Reading a nanobody interface on an antibiotic biosynthesis monooxygenase

The binder covers a largely helical surface, with adjoining loops and strand, on an antibiotic biosynthesis monooxygenase from Bacillota. Every structure and outcome here is computed, not measured.

Target sequence: MIRVVATFTLKPGHVQEAVEMVRELVELTRREAGCAAYDLAQSTKDEDVLVVLEAWESQAHLDAHSASAHFTAIVPRLAALCAVPPVVDTFTQLI

Starting nanobody: QVQLVESGGGLVQAGGSLRLSCVVSGSTLSNSINGWYRQAPGKQRELVAAINGVGETFYVDSVKGRFTISKDNAKKTVYLQMNSLKPEDTADYFCNLFPSISSGGFVWGQGTQVTVSS

Predicted complex (target, then binder):
């Protein structure tokens, strides 16, 4: 299982717009083969910080996700709402 | 190992044009998202333009109508044509690869400096 944490630090005033973009991304991504989790969460310390918490059954499934039509269409628009470039961290699940 | 190398920066007068190039090695450009970001002194790195695997483009408002992003998958090269340059466009310009196959993270080039004099 591959776990992913994608962090979006938004420009002030853009949270609602970002949530609506990510809603569509979440709906389509959860239908993908190998997607075990894909959840949007907001930082309790900073309302402008959103994370996507992901779980993928394999690297091949994550690779297919990154090439998908919904990812490639939505992610550039979401990145434009960010104050800094998004940060993506990947993990091999141990427990 | 993916590497990105920018070129084409330099000094240009306001109203002038530059074409930046970004050569990508160790990966394919098809079905990837590529971006150009810029960072002015004392500021955060900001998105300028992006292009996806099917050639759909995105621009921030400050560069719309002046900048054009494109890519040549056969040459593994991403371009930024910058026209009608303003002193406010002065920055280090970085190309990147959005999270893709095997990396999970953004991959960045070293940058190329653009200076627009008045």
């Amino acid at each position: 299982m591959i776990r992913v944490v994608a962090t979006f630090t938004l420009k002030p005033g853009h949270v609602q717009e970002a949530v609506e973009m990510v809603r569509e991304l979440v709906e389509l991504t959860r239908r993908e083969a190998g997607c075990a989790a894909y959840d949007l969460a907001q930082s309790t310390k900073d309302e402008d910080v959103l994370v996507v918490l992901e779980a993928w059954e394999s690297q091949a499934h994550l690779d297919a996700h990154s090439a998908s039509a919904h990812f490639t269409a939505i992610v550039p628009r979401l990145a434009a709402l960010c104050a800094v470039p998004p940060v993506v961290d990947t993990f091999t699940q141990l427990i | 190992q993916v590497q990105l190398v920018e070129s084409g920066g330099g000094l240009v007068q306001a109203g002038g044009s530059l074409r930046l190039s970004c050569v990508v090695s160790g990966s394919t450009l098809s079905n990837s998202i590529n971006g150009w970001y810029r960072q002015a002194p004392g500021k955060q790195r900001e998105l300028v333009a992006a292009i996806n695997g099917v050639g759909e483009t995105f621009y921030v408002d400050s560069v719309k109508g002046r900048f054009t992003i494109s890519k040549d998958n056969a040459k593994k090269t991403v371009y930024l044509q910058m026209n009608s340059l303003k002193p406010e466009d002065t920055a280090d310009y970085f190309c990147n690869l959005f999270p893709s196959i095997s990396s999970g993270g953004f991959v960045w080039g070293q940058g190329t400096q653009v200076t627009v004099s008045s």

Numbering runs sequentially along each chain, not by an antibody scheme. Mutations are always in the binder, and each round modifies the current lead, initially the starting nanobody.

Round 1. Serine 103 to aspartate alters a CDR3 residue with no lasting target contact. The prediction is that it may leave the binder about equally potent. Asp103 finds no partner either, which probably explains the indifference, and the mutation is dropped.

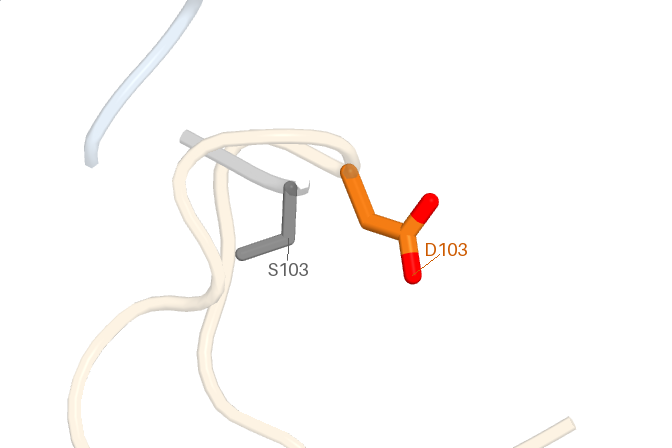
Serine 103 to aspartate, with no target residue near enough to draw; close-ups show old side chains gray, new ones orange and target residues blue. In every panel, a dashed line is a polar contact in that particular model; the text follows the consensus of the predictions, so the two can differ.

Round 2. Isoleucine 33 to tryptophan, serine 103 to arginine and phenylalanine 106 to tryptophan come together. In CDR1, Ile33 rests against target Phe71, Thr72, Val75 and Pro76; in CDR3, Phe106 meets target Pro86. The set is a large predicted loss for binding. No reliable pose emerges, so crowding by the tryptophans is only a guess.

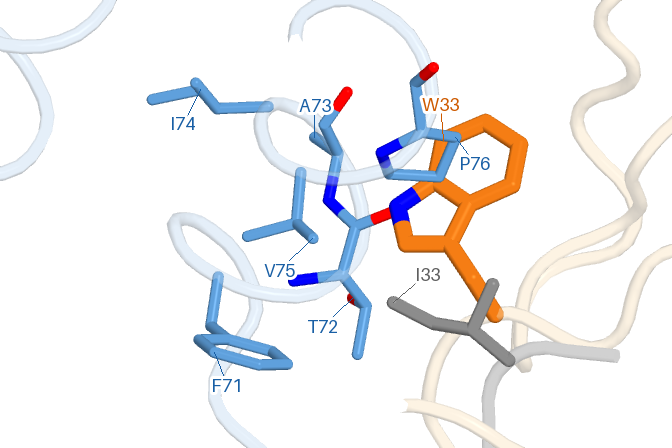
Isoleucine 33 to tryptophan, overlaid on the lead's pose, beside target Phe71, Thr72, Val75 and Pro76.

Round 3. Next come isoleucine 33 to serine, phenylalanine 98 to valine and glycine 105 to isoleucine. Besides Ile33's contacts, Phe98 in CDR3 touches target Val75 and Ala79, and Gly105 grazes target Val88. Note that predicted affinity weakens greatly. The binder's placement is again uncertain; shrinking two hydrophobic contact residues is a plausible cause.

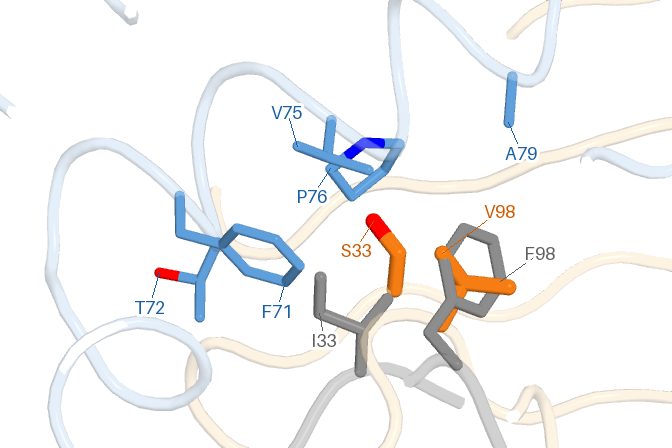
Isoleucine 33 to serine and phenylalanine 98 to valine, near target Phe71, Val75 and Ala79.

Round 4. Serine 103 to glycine joins phenylalanine 106 to isoleucine; only Phe106 has a target partner, Pro86. The pair may render the binder far less potent in the model. Without a trustworthy pose, contacts cannot explain why.

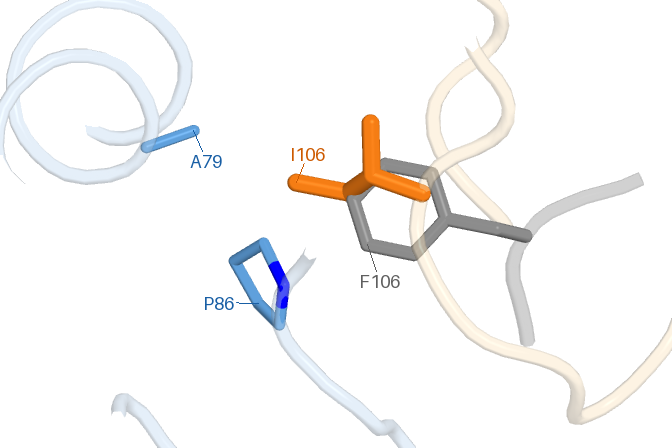
Phenylalanine 106 to isoleucine, near target Ala79 and Pro86.

Round 5. The same positions take serine 103 to threonine and phenylalanine 106 to leucine, again replacing the ring against target Pro86. This is a predicted loss for binding. Leu106 still reaches Pro86 and Thr103 makes no steady contact, leaving the decline unexplained. The starting nanobody remains the current lead.

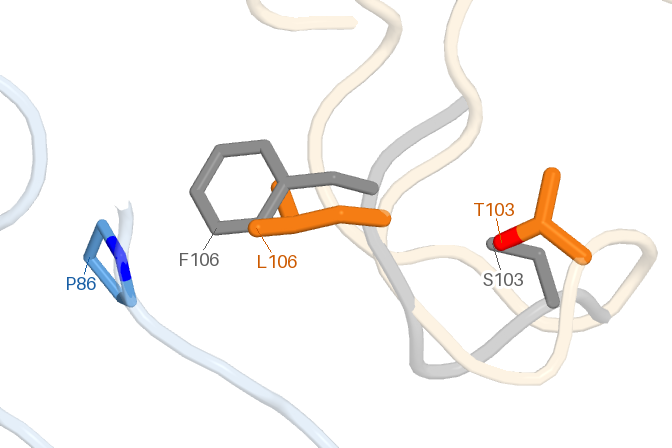
Phenylalanine 106 to leucine and serine 103 to threonine, with target Pro86.

Round 6. Valine 54 to tyrosine changes a CDR2 residue that has no stable hold on the target. Predicted affinity improves. Tyr54 hydrogen-bonds to the backbone of target Ala67 and Ala69 and lies against Ser68 and Ala69, while binder Phe98 trades target Ala79 for Phe71. A longer side chain with a hydroxyl apparently reaches backbone that valine cannot. This becomes the current lead.

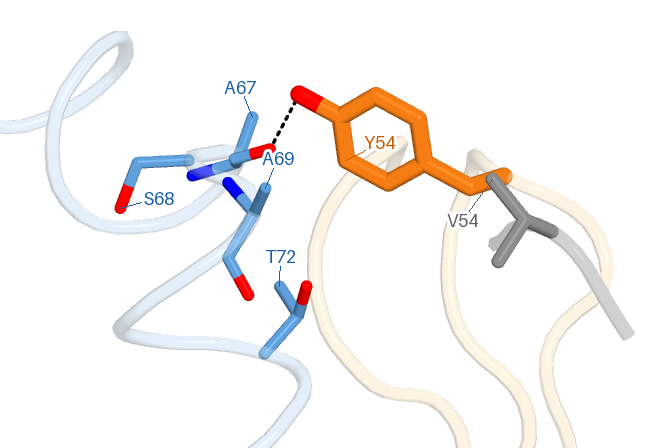
Valine 54 to tyrosine, beside target Ala67, Ser68 and Ala69.

Round 7. Glycine 104 to asparagine alters a CDR3 residue that skims target Val88 and Thr90. The modelled binder may be about as potent as the lead. Asn104 merely skims the same pair, seemingly adding little despite some shifted contacts elsewhere, and is not kept.

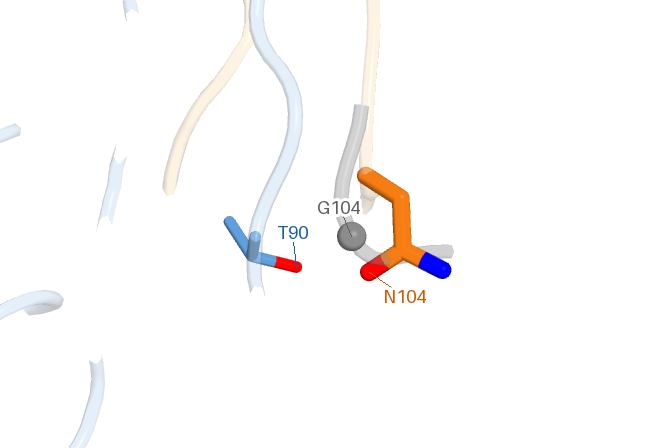
Glycine 104 to asparagine, near target Thr90.

Round 8. Phenylalanine 58 to leucine accompanies phenylalanine 106 to tyrosine. In CDR2, Phe58 covers target Pro76, Arg77 and Ala80, while Phe106 meets target Pro86. The pair is a computed loss for binding. Tyr106 touches Pro85 and Pro86, but Leu58 misses Ala80, and binder Tyr54 loses its bond to target Ala69. Those losses may outweigh the gains, and the lead stands.

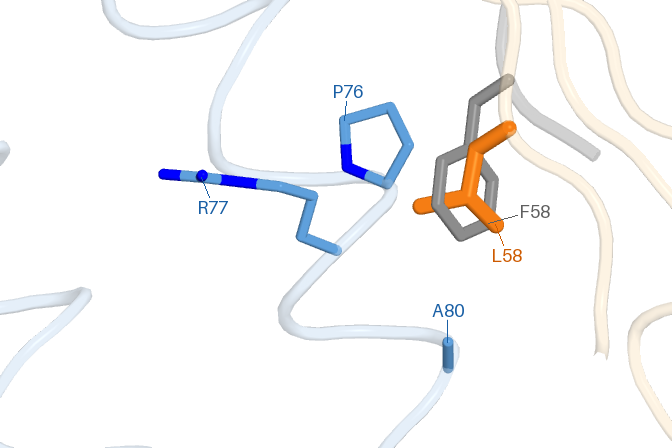
Phenylalanine 58 to leucine, against target Pro76, Arg77 and Ala80.

Round 9. Serine 32 to glycine comes with glycine 53 to asparagine. In CDR1, Ser32 touches target Ser66 and hydrogen-bonds to its backbone; Gly53 in CDR2 has no regular partner. Together they improve predicted affinity. Yet Gly32 only brushes target Thr72, Asn53 only brushes Ala67 and Thr72, and several contacts vanish elsewhere. The contacts do not explain the gain, but both mutations are carried forward.

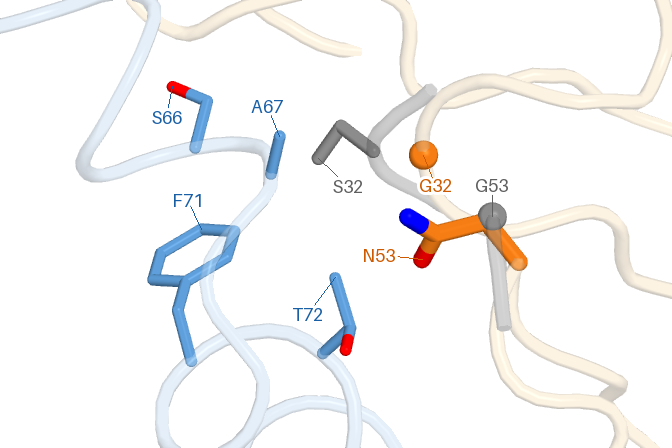
Serine 32 to glycine and glycine 53 to asparagine, near target Ser66, Ala67 and Thr72.

Round 10. CDR3 receives proline 99 to tyrosine, isoleucine 101 to proline and phenylalanine 106 to methionine. Pro99 now lacks steady contact. Ile101 touches target Val4, Leu62, Phe71 and Val88, its backbone bonding to Ser66, and Phe106 meets target Pro85 and Pro86. The trio may render the binder more potent, by prediction. Tyr99 hydrogen-bonds to target Gln59 and lies against Leu62 and Ser66; Pro101 meets Asp63, and Met106 keeps Pro86. Binder Asn53 also gains a bond to target Ala67's backbone. The loop seems to reseat, so no single mutation earns the credit. All three enter the current lead.

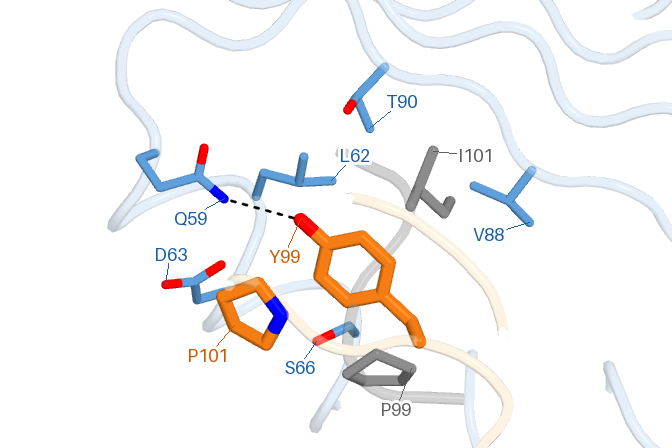
Isoleucine 101 to proline and proline 99 to tyrosine, with the binders overlaid, near target Gln59, Leu62, Asp63 and Ser66.

Round 11. Asparagine 52 to tyrosine is paired with tyrosine 99 to tryptophan. Asn52 in CDR2 hydrogen-bonds to target Thr72, and Tyr99 to target Gln59. The result is a large predicted loss for binding. Both new rings touch more target residues, but both bonds disappear, as does binder Tyr54's hold on target Ala67 through Ala69. Extra bulk appears a poor substitute for well-placed polar groups.

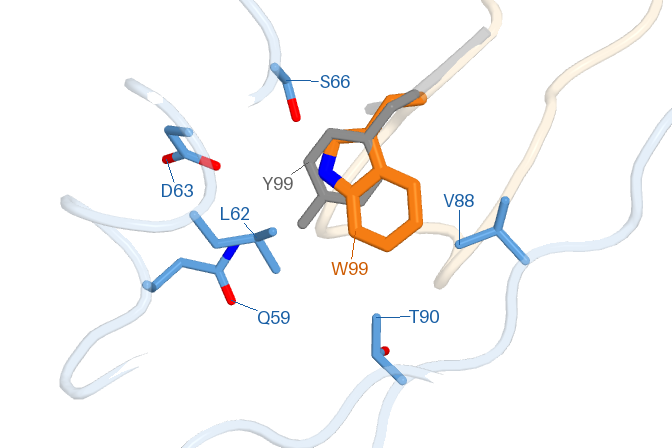
Tyrosine 99 to tryptophan, near target Gln59, Leu62, Ser66, Val88 and Thr90.

Round 12. Isoleucine 33 to tyrosine replaces the side chain nestled against target Phe71, Thr72, Val75 and Pro76. Note that computed affinity weakens. Tyr33 misses Phe71, and two hydrogen bonds go: binder Asn53 to target Ala67, and binder Gly104 to target Thr90. The patch probably suits a compact hydrophobic group better than a long ring.

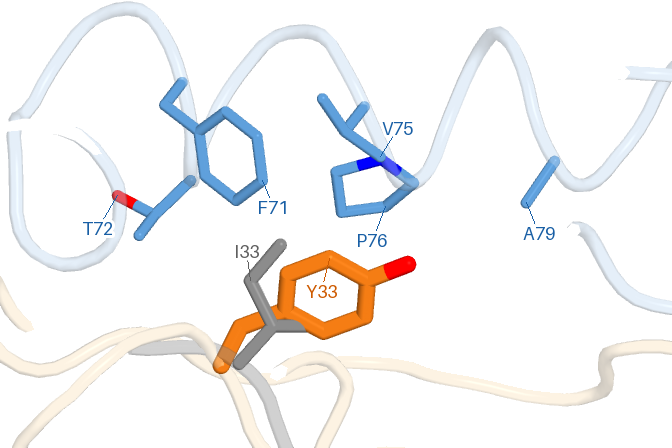
Isoleucine 33 to tyrosine, against target Phe71, Thr72, Val75 and Pro76.

Round 13. Asparagine 52 to leucine swaps the amide bonded to target Thr72 for a similarly sized hydrocarbon. This may render the modelled binder far less potent. Leu52 touches Thr72 and Pro76 but its side chain cannot hydrogen-bond, and binder Tyr54 again lets go of the target. With round 11, this suggests that Asn52 positions CDR2.

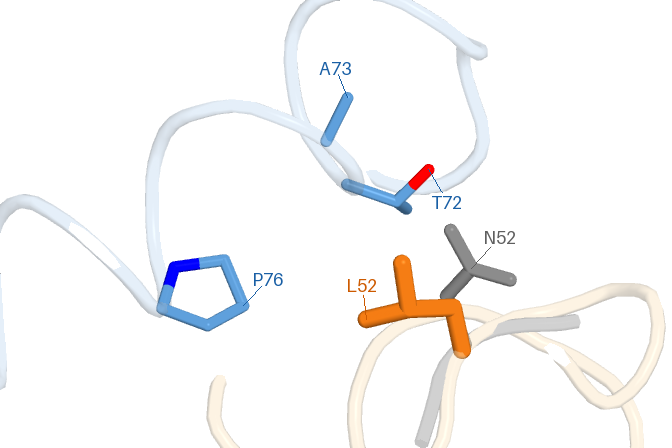
Asparagine 52 to leucine, beside target Thr72, Ala73 and Pro76.

Round 14. Phenylalanine 98 to valine joins glycine 104 to leucine. Phe98 spans target Phe71, Val75, Pro86 and Val88, and Gly104's backbone bonds to target Thr90. The pair is a heavy predicted loss for binding. Val98 retains only Phe71, Leu104 disengages, and binder Tyr99 loses its partners. Either mutation could be unseating CDR3.

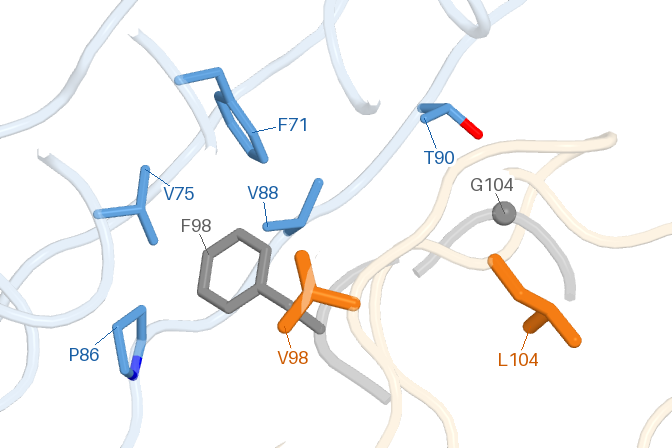
Phenylalanine 98 to valine and glycine 104 to leucine, near target Phe71, Val75, Pro86, Val88 and Thr90.

Round 15. Glycine 32 to alanine comes with tyrosine 54 to leucine. Gly32 grazes target Ser66, Ala67 and Thr72; Tyr54 bonds to Ala67's backbone and rests on Ser68 and Ala69. Predicted affinity weakens. Neither replacement holds the target, and binder Asn52 loses its bond to Thr72. Round 6 makes the missing tyrosine the likelier cause.

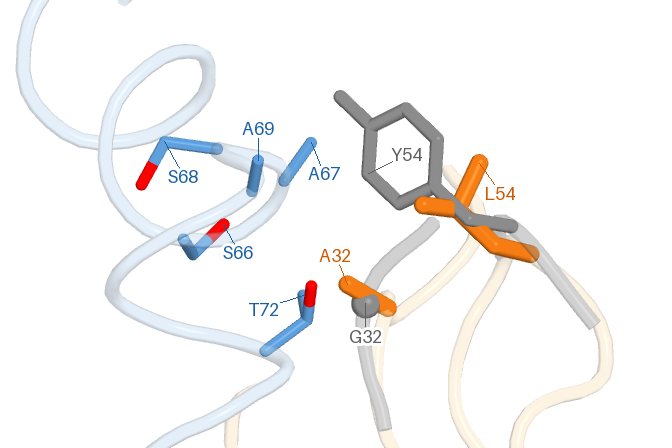
Tyrosine 54 to leucine and glycine 32 to alanine, near target Ser66 through Ala69 and Thr72.

Round 16. Glycine 104 to arginine adds a long, charged side chain where the backbone bonds to target Thr90. The binder may be about equally potent, as modelled. Arg104 preserves that bond and adds one to target Gln59, while binder Tyr99 gains one to target Asp63. Perhaps these bonds only repay the cost of displacing water and restraining arginine. The lead is unchanged.

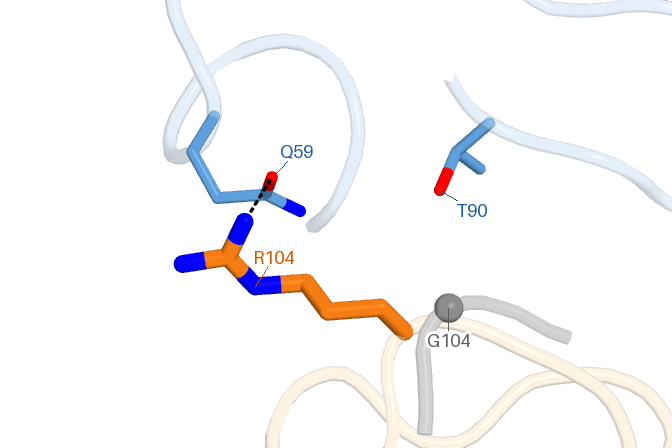
Glycine 104 to arginine, with target Gln59 and Thr90.

Round 17. Glutamate 56 to arginine, phenylalanine 98 to tyrosine and glycine 104 to threonine are combined. Glu56 in CDR2 grazes target Ala73, Phe98 fills its hydrophobic patch, and Gly104 bonds to target Thr90. The set is a large computed loss for binding. Arg56 settles against Ala73 and Tyr98 keeps the same partners, but Thr104 loses the bond. That loss, a hydroxyl in nonpolar surroundings or the charge reversal could each contribute.

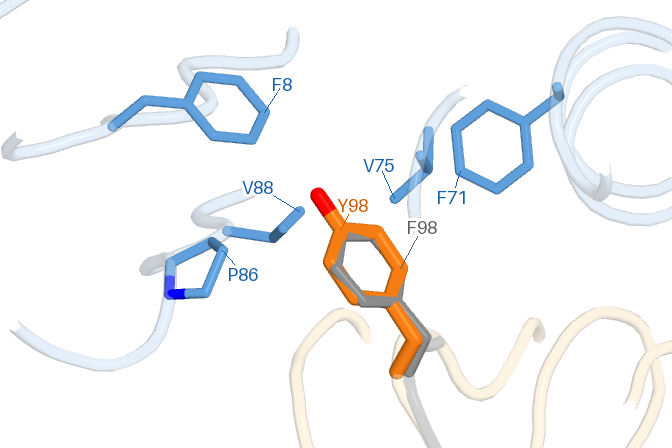
Phenylalanine 98 to tyrosine, among target Phe8, Phe71, Val75, Pro86 and Val88.

The best design is the round 10 lead, predicted to bind far better than the start. It carries Gly32, Asn53, Tyr54, Tyr99, Pro101 and Met106.

Final nanobody: QVQLVESGGGLVQAGGSLRLSCVVSGSTLSNGINGWYRQAPGKQRELVAAINNYGETFYVDSVKGRFTISKDNAKKTVYLQMNSLKPEDTADYFCNLFYSPSSGGMVWGQGTQVTVSS

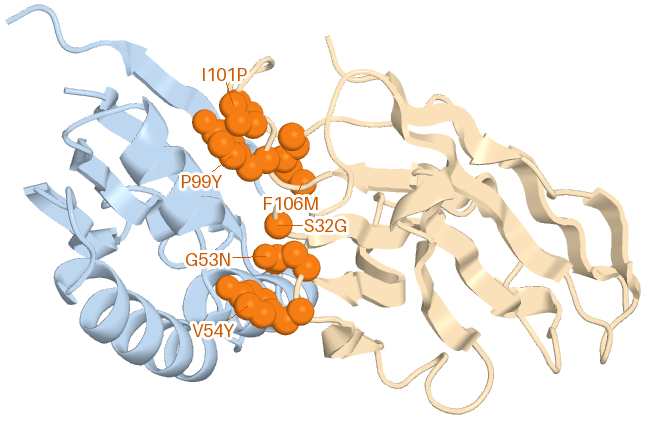
The final complex, with the target pale blue, the binder pale orange and side chains differing from the start as orange spheres.

The predictions favor a hydrophobic center with polar anchors around it. Compact binder Ile33 and aromatic Phe98 cover the target patch around Phe71 and Val75, and Phe58 covers Pro76, Arg77 and Ala80. Binder Met106 and framework Tyr37, Arg45 and Trp108 meet target Pro85 and Pro86, although these contacts are never tested singly.

For anchors, the predictions favor a small amide at binder position 52 for target Thr72, and tyrosine at 54 for the backbone around target Ala67. Binder Tyr99 reaches target Gln59, though its benefit appears only within a combination. They offer little reward for aspartate at 103, or asparagine or arginine at 104. They argue against bulky rings at 33, probably against shrinking Phe98, and clearly against trading Asn52's hydrogen bond for hydrophobic contact.